The target is a bacterial YCII-related domain-containing protein.

Target sequence: MKYMLLMCRDEQAWDRLSVTERQQIYGESMKLAQELTSRGQYLSGSPLHPSSSATSVRVRDGKRLVTDGPFAETREQLGGDMLSDVRDLDEAIAIAARVPLARTSTVEVRPLREGPPT

Starting nanobody (VHH) binder, numbered sequentially along the chain: QVQLQESGGGLVQPGGSLRLSCAASGFTLSDYDMNWVRQAPGEGREWVSSIDGYDGIPYYADSVKGRFTIARDNVKNTLYLLMDSLKSDDTAVYYCARSGSGGFFPFLPGASWGQGTQVTVSS

Backbone model:
């Protein structure tokens, strides 16, 4: 079964970390990704630039509305994703708990939908 | 067309130094996360170092911290690995890798790899 792990980072907390602490987190993340890949459980991962680089687009009354920044102004912002292939939700949660980001922020686990929405 | 060509490998004594180079063409290095990965005889591939495309911050595996330095030259479009205090355990083929589209992890499908350069540390 495929689950998307959405990496929702507290960017202020991240910015307060030292370079050494960030490097430790990166190394832990690379080890986890290598292990999951060897098991066929890591299908893809897409890191994102900080939310300050976002552009939000809406269409209202036939008008395109373009604003700088993320559409939601929340403490935790989407910073990337991991597509996983695992046995069930319990295994997806176990993997999400191993993501270093989960210690200071949130990993949201969402099952992938097959085919067009109904 | 993405191409990566490593060079600078060789035979060196323990405690010695080498500089590896990776000439990139077909893309701009600073737009991507770039990686060094090595493979020792009879071993799987091991992540060594990365440089973040966004902020240029370097990252290192624990086995090489304090001894290796990753760097890039955006004018020459070239990635470097400066290796100091080399040990026999550093003997491997060293690969330059660009992470796949949308991903930062170089072991995923879609990553671009060079052909590798041999580093041999022997007394």
């Amino acid at each position: 079964m495929k689950y998307m792990l959405l990496m929702c980072r507290d960017e202020q907390a991240w910015d307060r970390l030292s370079v050494t602490e960030r490097q430790q987190i990166y190394g832990e993340s690379m080890k986890l990704a290598q292990e999951l890949t060897s098991r066929g459980q890591y299908l893809s991962g897409s890191p994102l630039h900080p939310s300050s680089s976002a552009t939000s687009v809406r269409v209202r009354d036939g008008k395109r509305l373009v604003t700088d920044g993320p559409f939601a102004e929340t403490r935790e912002q989407l910073g990337g994703d991991m597509l996983s292939d695992v046995r069930d939700l319990d295994e997806a949660i176990a993997i999400a708990a191993r993501v270093p980001l989960a210690r200071t922020s949130t990993v949201e686990v969402r099952p992938l939908r097959e085919g067009p929405p109904t | 067309q993405v191409q990566l060509q490593e060079s600078g490998g060789g035979l060196v004594q323990p405690g010695g130094s080498l500089r590896l180079s990776c000439a990139a063409s077909g893309f701009t290095l600073s737009d991507y996360d770039m990686n060094w990965v090595r493979q020792a005889p009879g071993e799987g591939r091991e992540w060594v170092s990365s440089i973040d495309g966004y902020d240029g911050i370097p990252y290192y595996a624990d086995s090489v911290k304090g001894r290796f330095t990753i760097a890039r030259d955006n004018v020459k479009n070239t990635l470097y690995l400066l290796m100091d205090s080399l040990k026999s355990d550093d003997t491997a083929v060293y690969y330059c890798a660009r992470s796949g589209s949308g991903g930062f992890f170089p072991f995923l499908p879609g990553a671009s790899w060079g052909q590798g350069t041999q580093v041999t540390v022997s007394s």

All structures and binding effects described here are computed predictions, not experimental measurements.

## Variant 1: Ile57Glu, Gly102Thr, Phe107Ser

With Ile57Glu, Gly102Thr and Phe107Ser, predicted binding weakens. In the starting binder, Ile57 in CDR2 grazes target Arg22. In CDR3, Gly102 brushes target Gly45, Ser46 and Pro47, and Phe107 rests against target Gln34. The variant cannot be placed reliably, so crowding at 102 and the loss of a ring at 107 are only possible explanations. The start remains the incumbent, the best design so far.

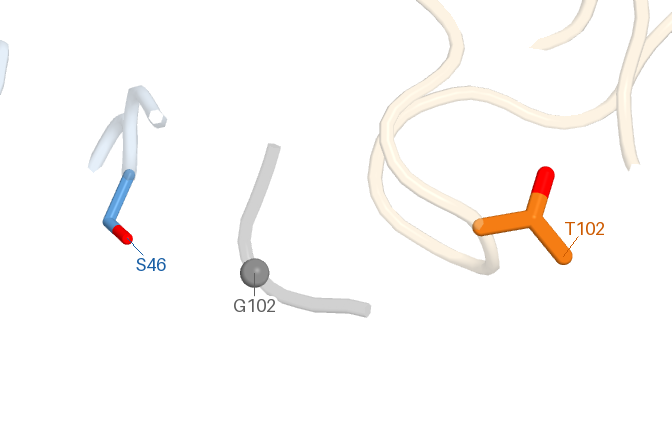
Gly102Thr near target Ser46, with the variant laid onto the earlier pose, the old side chain gray, the new one orange and the target blue. Each close-up shows one of several predicted models, with close polar atoms joined by dashes; the text follows the consensus of the predictions, so the two can differ.

## Variant 2: Phe104Trp

Carrying Phe104Trp, the nanobody is predicted to bind more strongly than the incumbent. Phe104 in CDR3 packs against target Tyr26, Met30 and Pro47. Tryptophan keeps these partners, reaches target Ser29 and Ala33, and hydrogen-bonds to target Tyr42. Its larger ring probably fills the site better, and it offers an NH donor that phenylalanine lacks.

Elsewhere, binder Ser50 gains a hydrogen bond to target Tyr26, and the backbones of binder Gly102 and target Gly45 form another. Trp104 is carried forward.

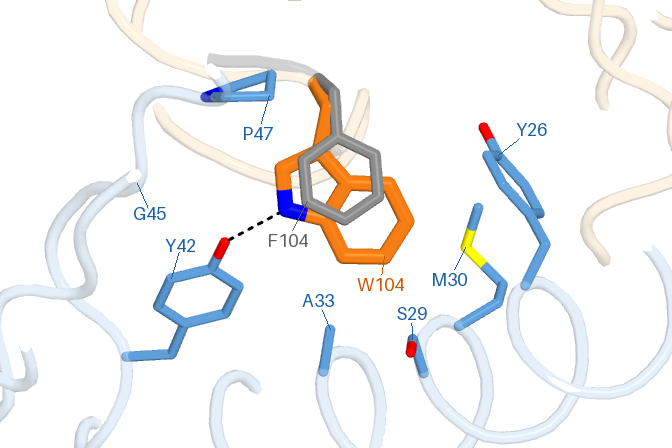
Phe104Trp among target Tyr26, Ser29, Met30, Ala33, Tyr42 and Pro47.

## Variant 3: Leu108Ile

Leu108Ile likely disfavors complex formation in the model. Leu108 in CDR3 lies against target Tyr42 and Ser44, whereas isoleucine keeps only Tyr42. Binder Trp104 also loses its packing with target Ser29 and Ala33. Branching closer to the backbone may shift this version of the loop. The incumbent keeps leucine.

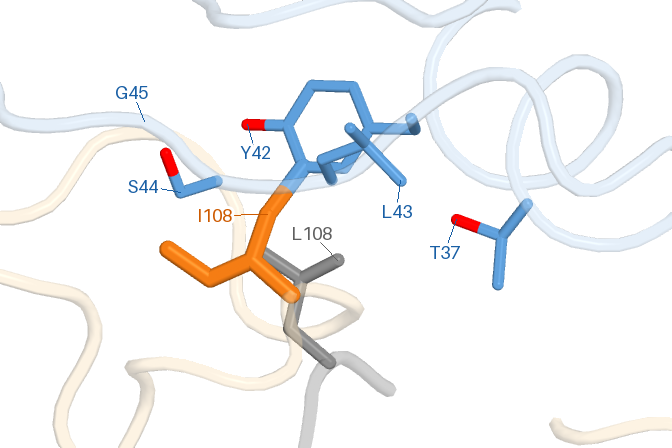
Leu108Ile beside target Tyr42, Leu43 and Ser44.

## Variant 4: Asp33Ile

Asp33Ile against the incumbent is a tie in predicted binding. Asp33 in CDR1 has no stable target contact, and isoleucine only skims target Tyr26. Binder Ile57 gains packing with target Gln23, but the hydrogen bonds from binder Ser50 and Gly102 disappear, as does the contact of binder Tyr54 with target Pro50. Gains and losses may cancel, and the mutation is not kept.

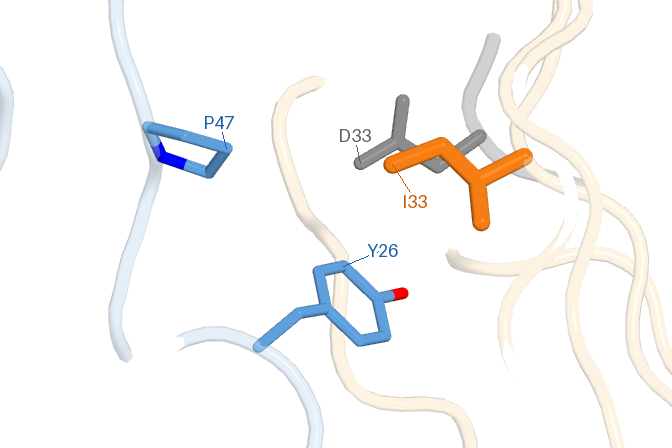
Asp33Ile with target Tyr26 and Pro47.

## Variant 5: Ser50Leu, Tyr59Trp, Phe107Leu

With Ser50Leu, Tyr59Trp and Phe107Leu, modelled binding weakens sharply. In the incumbent's CDR2, Ser50 hydrogen-bonds to target Tyr26, and Tyr59 leans on target Gln23 and Tyr26. The mutations remove the serine hydroxyl, add bulk at both positions, and take away the ring that meets target Gln34. Crowding around target Tyr26 is plausible, but no dependable pose emerges to confirm it. The incumbent stands.

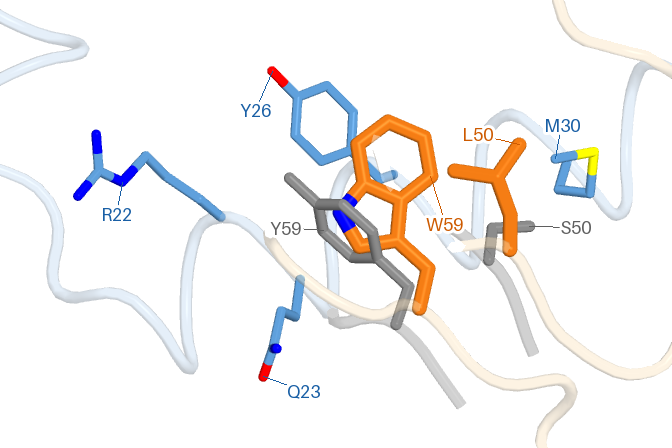
Tyr59Trp and Ser50Leu near target Arg22, Gln23, Tyr26 and Met30.

## Variant 6: Asp33Ile, Phe105His, Leu108Ile

Carrying Asp33Ile, Phe105His and Leu108Ile, the nanobody is expected to bind far more strongly than the incumbent. Phe105 in CDR3 covers target Met30, Ala33, Gln34, Thr37 and Tyr42, while the smaller, more polar histidine keeps Met30, Ala33 and Tyr42. Binder Ile33 again skims target Tyr26, and Ile108 now reaches both target Tyr42 and Ser44.

Binder Tyr60, in the framework, gains a backbone hydrogen bond to target Gln23, and Phe107 adds packing with target Met30. Binder Ser50 loses its hydrogen bond, and Tyr54 parts from target Pro50.

Histidine is tempting to credit, since neither companion helps alone. It is never tested alone, however, and the mutations may cooperate to reseat the loop. All three are carried forward.

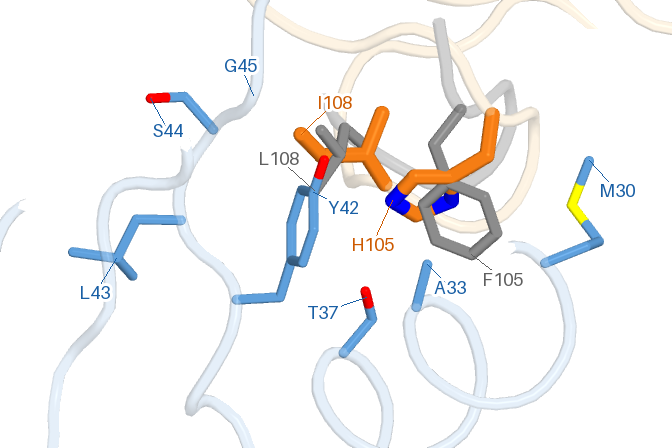
Phe105His and Leu108Ile with target Met30, Ala33, Thr37, Tyr42 and Ser44.

## Variant 7: Tyr54Thr, Tyr59Leu

Tyr54Thr with Tyr59Leu is predicted to disfavor complex formation strongly. Both CDR2 positions keep their partners: 54 meets target His49, and 59 meets target Gln23 and Tyr26. Binder Tyr60, however, loses its backbone hydrogen bond to target Gln23. Smaller side chains may cover the same partners less fully than aromatic rings, though the contacts only partly explain so large a drop. Both tyrosines stay.

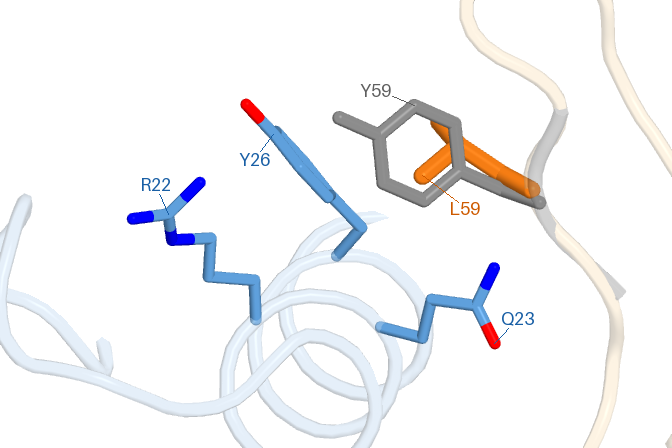
Tyr59Leu beside target Arg22, Gln23 and Tyr26.

## Variant 8: Pro106Ile

Pro106Ile against the incumbent gives the incumbent a large advantage in predicted binding. Pro106 in CDR3 sits against target Met30, and the isoleucine variant finds no convincing placement. Since isoleucine is also hydrophobic, the likely loss is proline's ring, which restricts the backbone and may hold its neighbors in position. Proline stays.

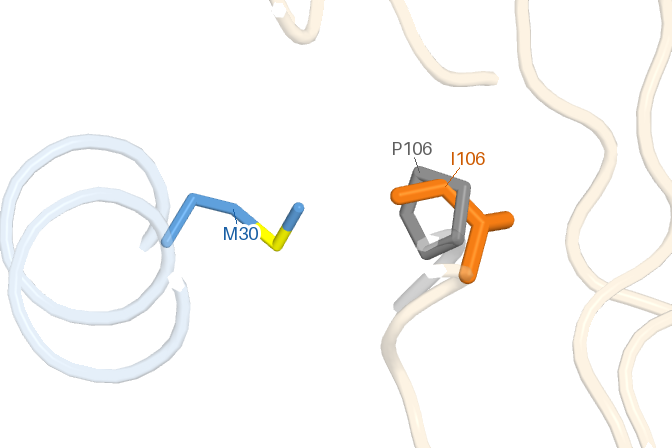
Pro106Ile next to target Met30.

## Variant 9: Pro106Met, Phe107Arg

With Pro106Met and Phe107Arg, computed binding weakens greatly. Both original residues touch target Met30, and Phe107 also meets target Gln34. The variant's pose is uncertain, but flexible side chains, one of them charged, may be poor substitutes for rings around a methionine. Neither mutation is kept.

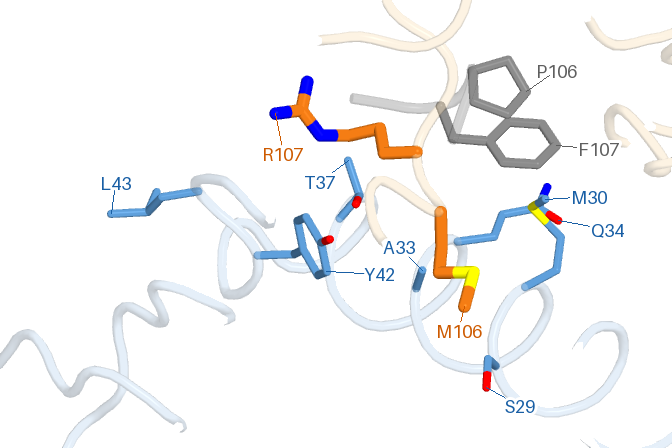
Pro106Met and Phe107Arg near target Met30 and Gln34, with the variant laid onto the earlier pose.

## Variant 10: Ile33Asp, Tyr54Asp, Trp104Phe

Carrying Ile33Asp, Tyr54Asp and Trp104Phe, the nanobody is predicted to be a much weaker binder than the incumbent. Asp33 loses the light touch on target Tyr26, and Asp54 only grazes target His49. Phe104 packs against target Tyr26 and makes a backbone hydrogen bond to it, but gives up tryptophan's other contacts, including the bond to target Tyr42.

In the binder's framework, Trp47 gains a backbone hydrogen bond to target Gln34, while Tyr60 loses its own to target Gln23. Reduced packing at 54 and 104 probably contributes, and the incumbent is unchanged.

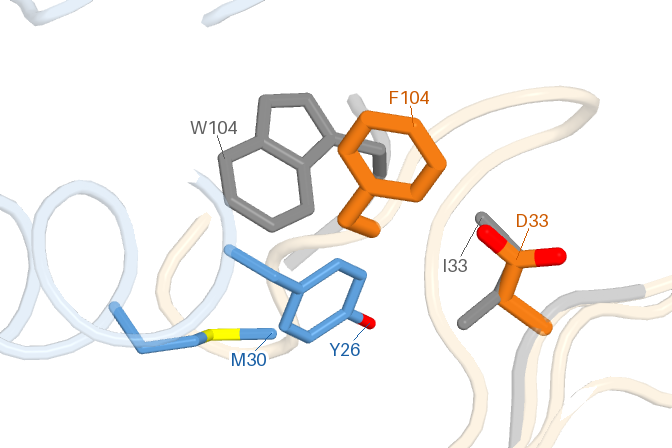
Trp104Phe and Ile33Asp near target Tyr26 and Met30, with the old binder laid onto the new pose.

## Variant 11: Asn35Phe, Tyr54Gln, Phe107Tyr

Asn35Phe, Tyr54Gln and Phe107Tyr together are expected to disfavor complex formation heavily. Asn35 in CDR1 brushes target Met30, and phenylalanine also brushes target Tyr26. Binder Tyr107 extends the old packing to target Thr37, while Gln54 retains only a faint contact with target His49. Binder Ser50 and His105 even gain hydrogen bonds, to target Tyr26 and Tyr42 respectively. These contacts do not readily explain the drop, a reminder that added contacts need not mean a better design. The variant is set aside.

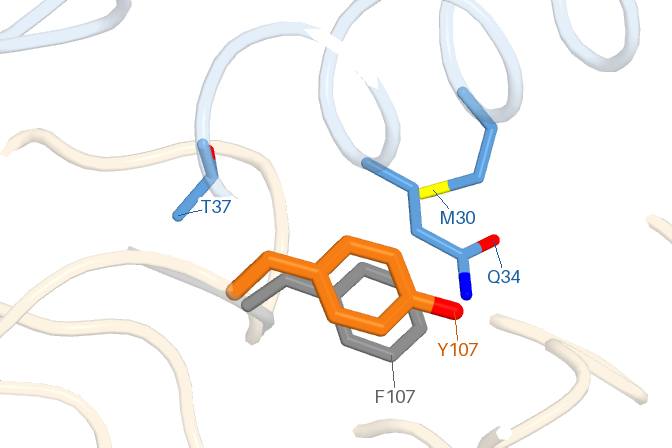
Phe107Tyr with target Met30, Gln34 and Thr37.

## Variant 12: His105Asp

His105Asp against the incumbent leaves the incumbent far ahead in modelled binding. His105 nestles against target Met30, Ala33 and Tyr42, whereas aspartate yields no trustworthy pose. This largely nonpolar patch accommodates either a histidine or a phenylalanine ring, and a short, charged carboxylate is probably costly to bury there. Histidine stays.

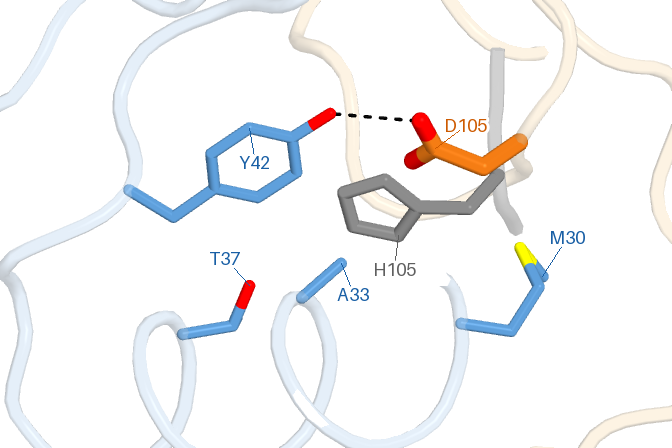
His105Asp among target Met30, Ala33, Thr37 and Tyr42.

## Variant 13: Tyr54Asp, Trp104Phe, His105Phe

With Tyr54Asp, Trp104Phe and His105Phe, predicted binding falls steeply. Asp54 loses target His49, and Phe104 loses target Ser29, Ala33 and the bond to Tyr42, although Phe105 adds target Gln34 and Thr37.

The backbone hydrogen bond to target Gln34 passes from binder Arg45 to Trp47. Target Gln23 gains packing from binder Ile57 but loses its bond with Tyr60, and binder Phe107 leaves target Met30. This suggests a broad shift in fit that cannot be assigned to one mutation. None is kept.

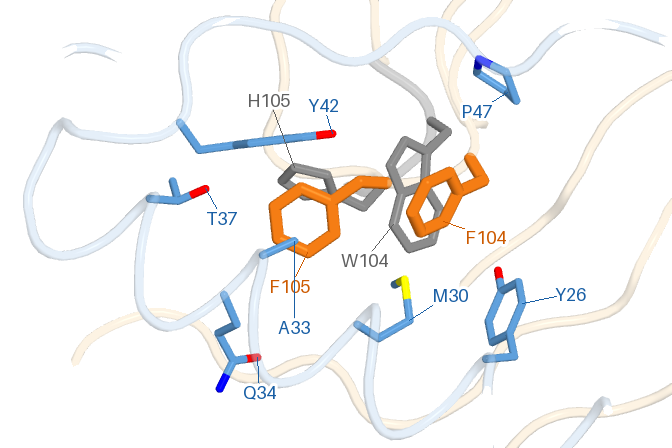
Trp104Phe and His105Phe with target Tyr26, Met30, Ala33, Gln34, Thr37, Tyr42 and Pro47.

## Variant 14: Gly100Pro, Ile108His

Carrying Gly100Pro and Ile108His, the nanobody is predicted to bind more strongly than the incumbent. Histidine at 108 keeps the packing with target Tyr42 and trades the Ser44 contact for a hydrogen bond to the backbone of target Leu43, in a strand. Binder position 100 has no stable target contact before or after, but proline may stiffen CDR3. Either change could account for the gain, and both are carried forward.

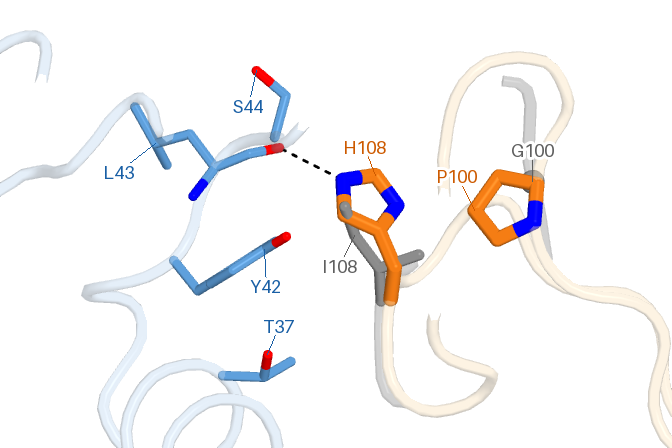
Ile108His and Gly100Pro with target Thr37, Tyr42, Leu43 and Ser44.

## Variant 15: Gly103Phe, His105Leu, His108Leu

Gly103Phe, His105Leu and His108Leu together strongly disfavor complex formation in the model. Gly103 in CDR3 lightly touches target Gly45 and Pro47, where a phenyl ring may not fit. The leucines remove the ring at 105 and the side chain at 108 that hydrogen-bonds to target Leu43. Without a reliable pose these explanations remain tentative, and the incumbent stands.

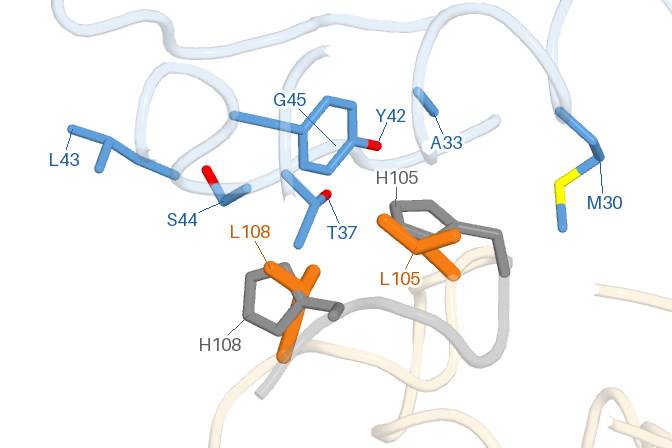
His105Leu and His108Leu near target Met30, Ala33, Tyr42, Leu43 and Ser44.

## What the predictions favor

Variant 14 is the best design overall, with far stronger predicted binding than the start and a confidently modelled interface. Relative to the start, it carries Asp33Ile, Gly100Pro, Phe104Trp, Phe105His and Leu108His.

Final sequence: QVQLQESGGGLVQPGGSLRLSCAASGFTLSDYIMNWVRQAPGEGREWVSSIDGYDGIPYYADSVKGRFTIARDNVKNTLYLLMDSLKSDDTAVYYCARSPSGGWHPFHPGASWGQGTQVTVSS

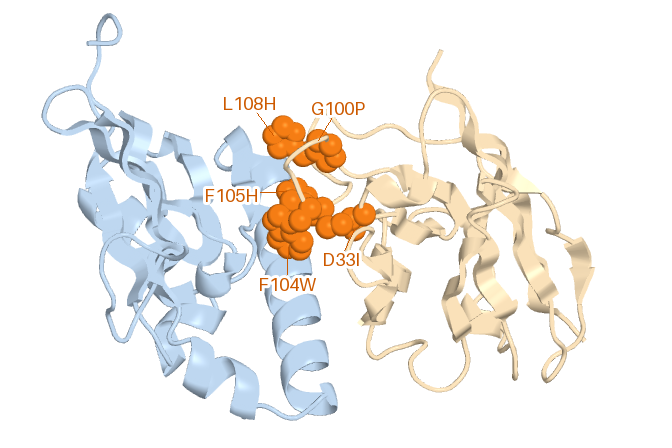
The final complex, with the target pale blue, the binder pale orange and side chains that differ from the start as orange spheres.

The predictions favor a run of rings in CDR3, spanning the target's helical face around Met30 and the segment around Tyr42. The clearest preference is tryptophan at binder position 104, which combines broad packing with a hydrogen bond. Next come histidine at 105, proline at 106, phenylalanine at 107, and a histidine at 108 that can bond to the target's backbone. Both histidines, like Ile33 and Pro100, are favored as parts of combinations.

Around target Gln23, Tyr26 and His49, the favored binder keeps a small Ser50 and aromatic Tyr54 and Tyr59, although these too are tested only in groups. Binder Trp47 adds packing, while Arg45, Pro58 and Tyr60 make backbone hydrogen bonds to target glutamines.

Single mutations argue against aspartate at binder position 105 and against trading away proline at 106. With less certainty, the predictions also disfavor enlarging Gly102 or Gly103, adding bulk at 35 or 50, and removing the aromatic rings at 54, 59 or 107.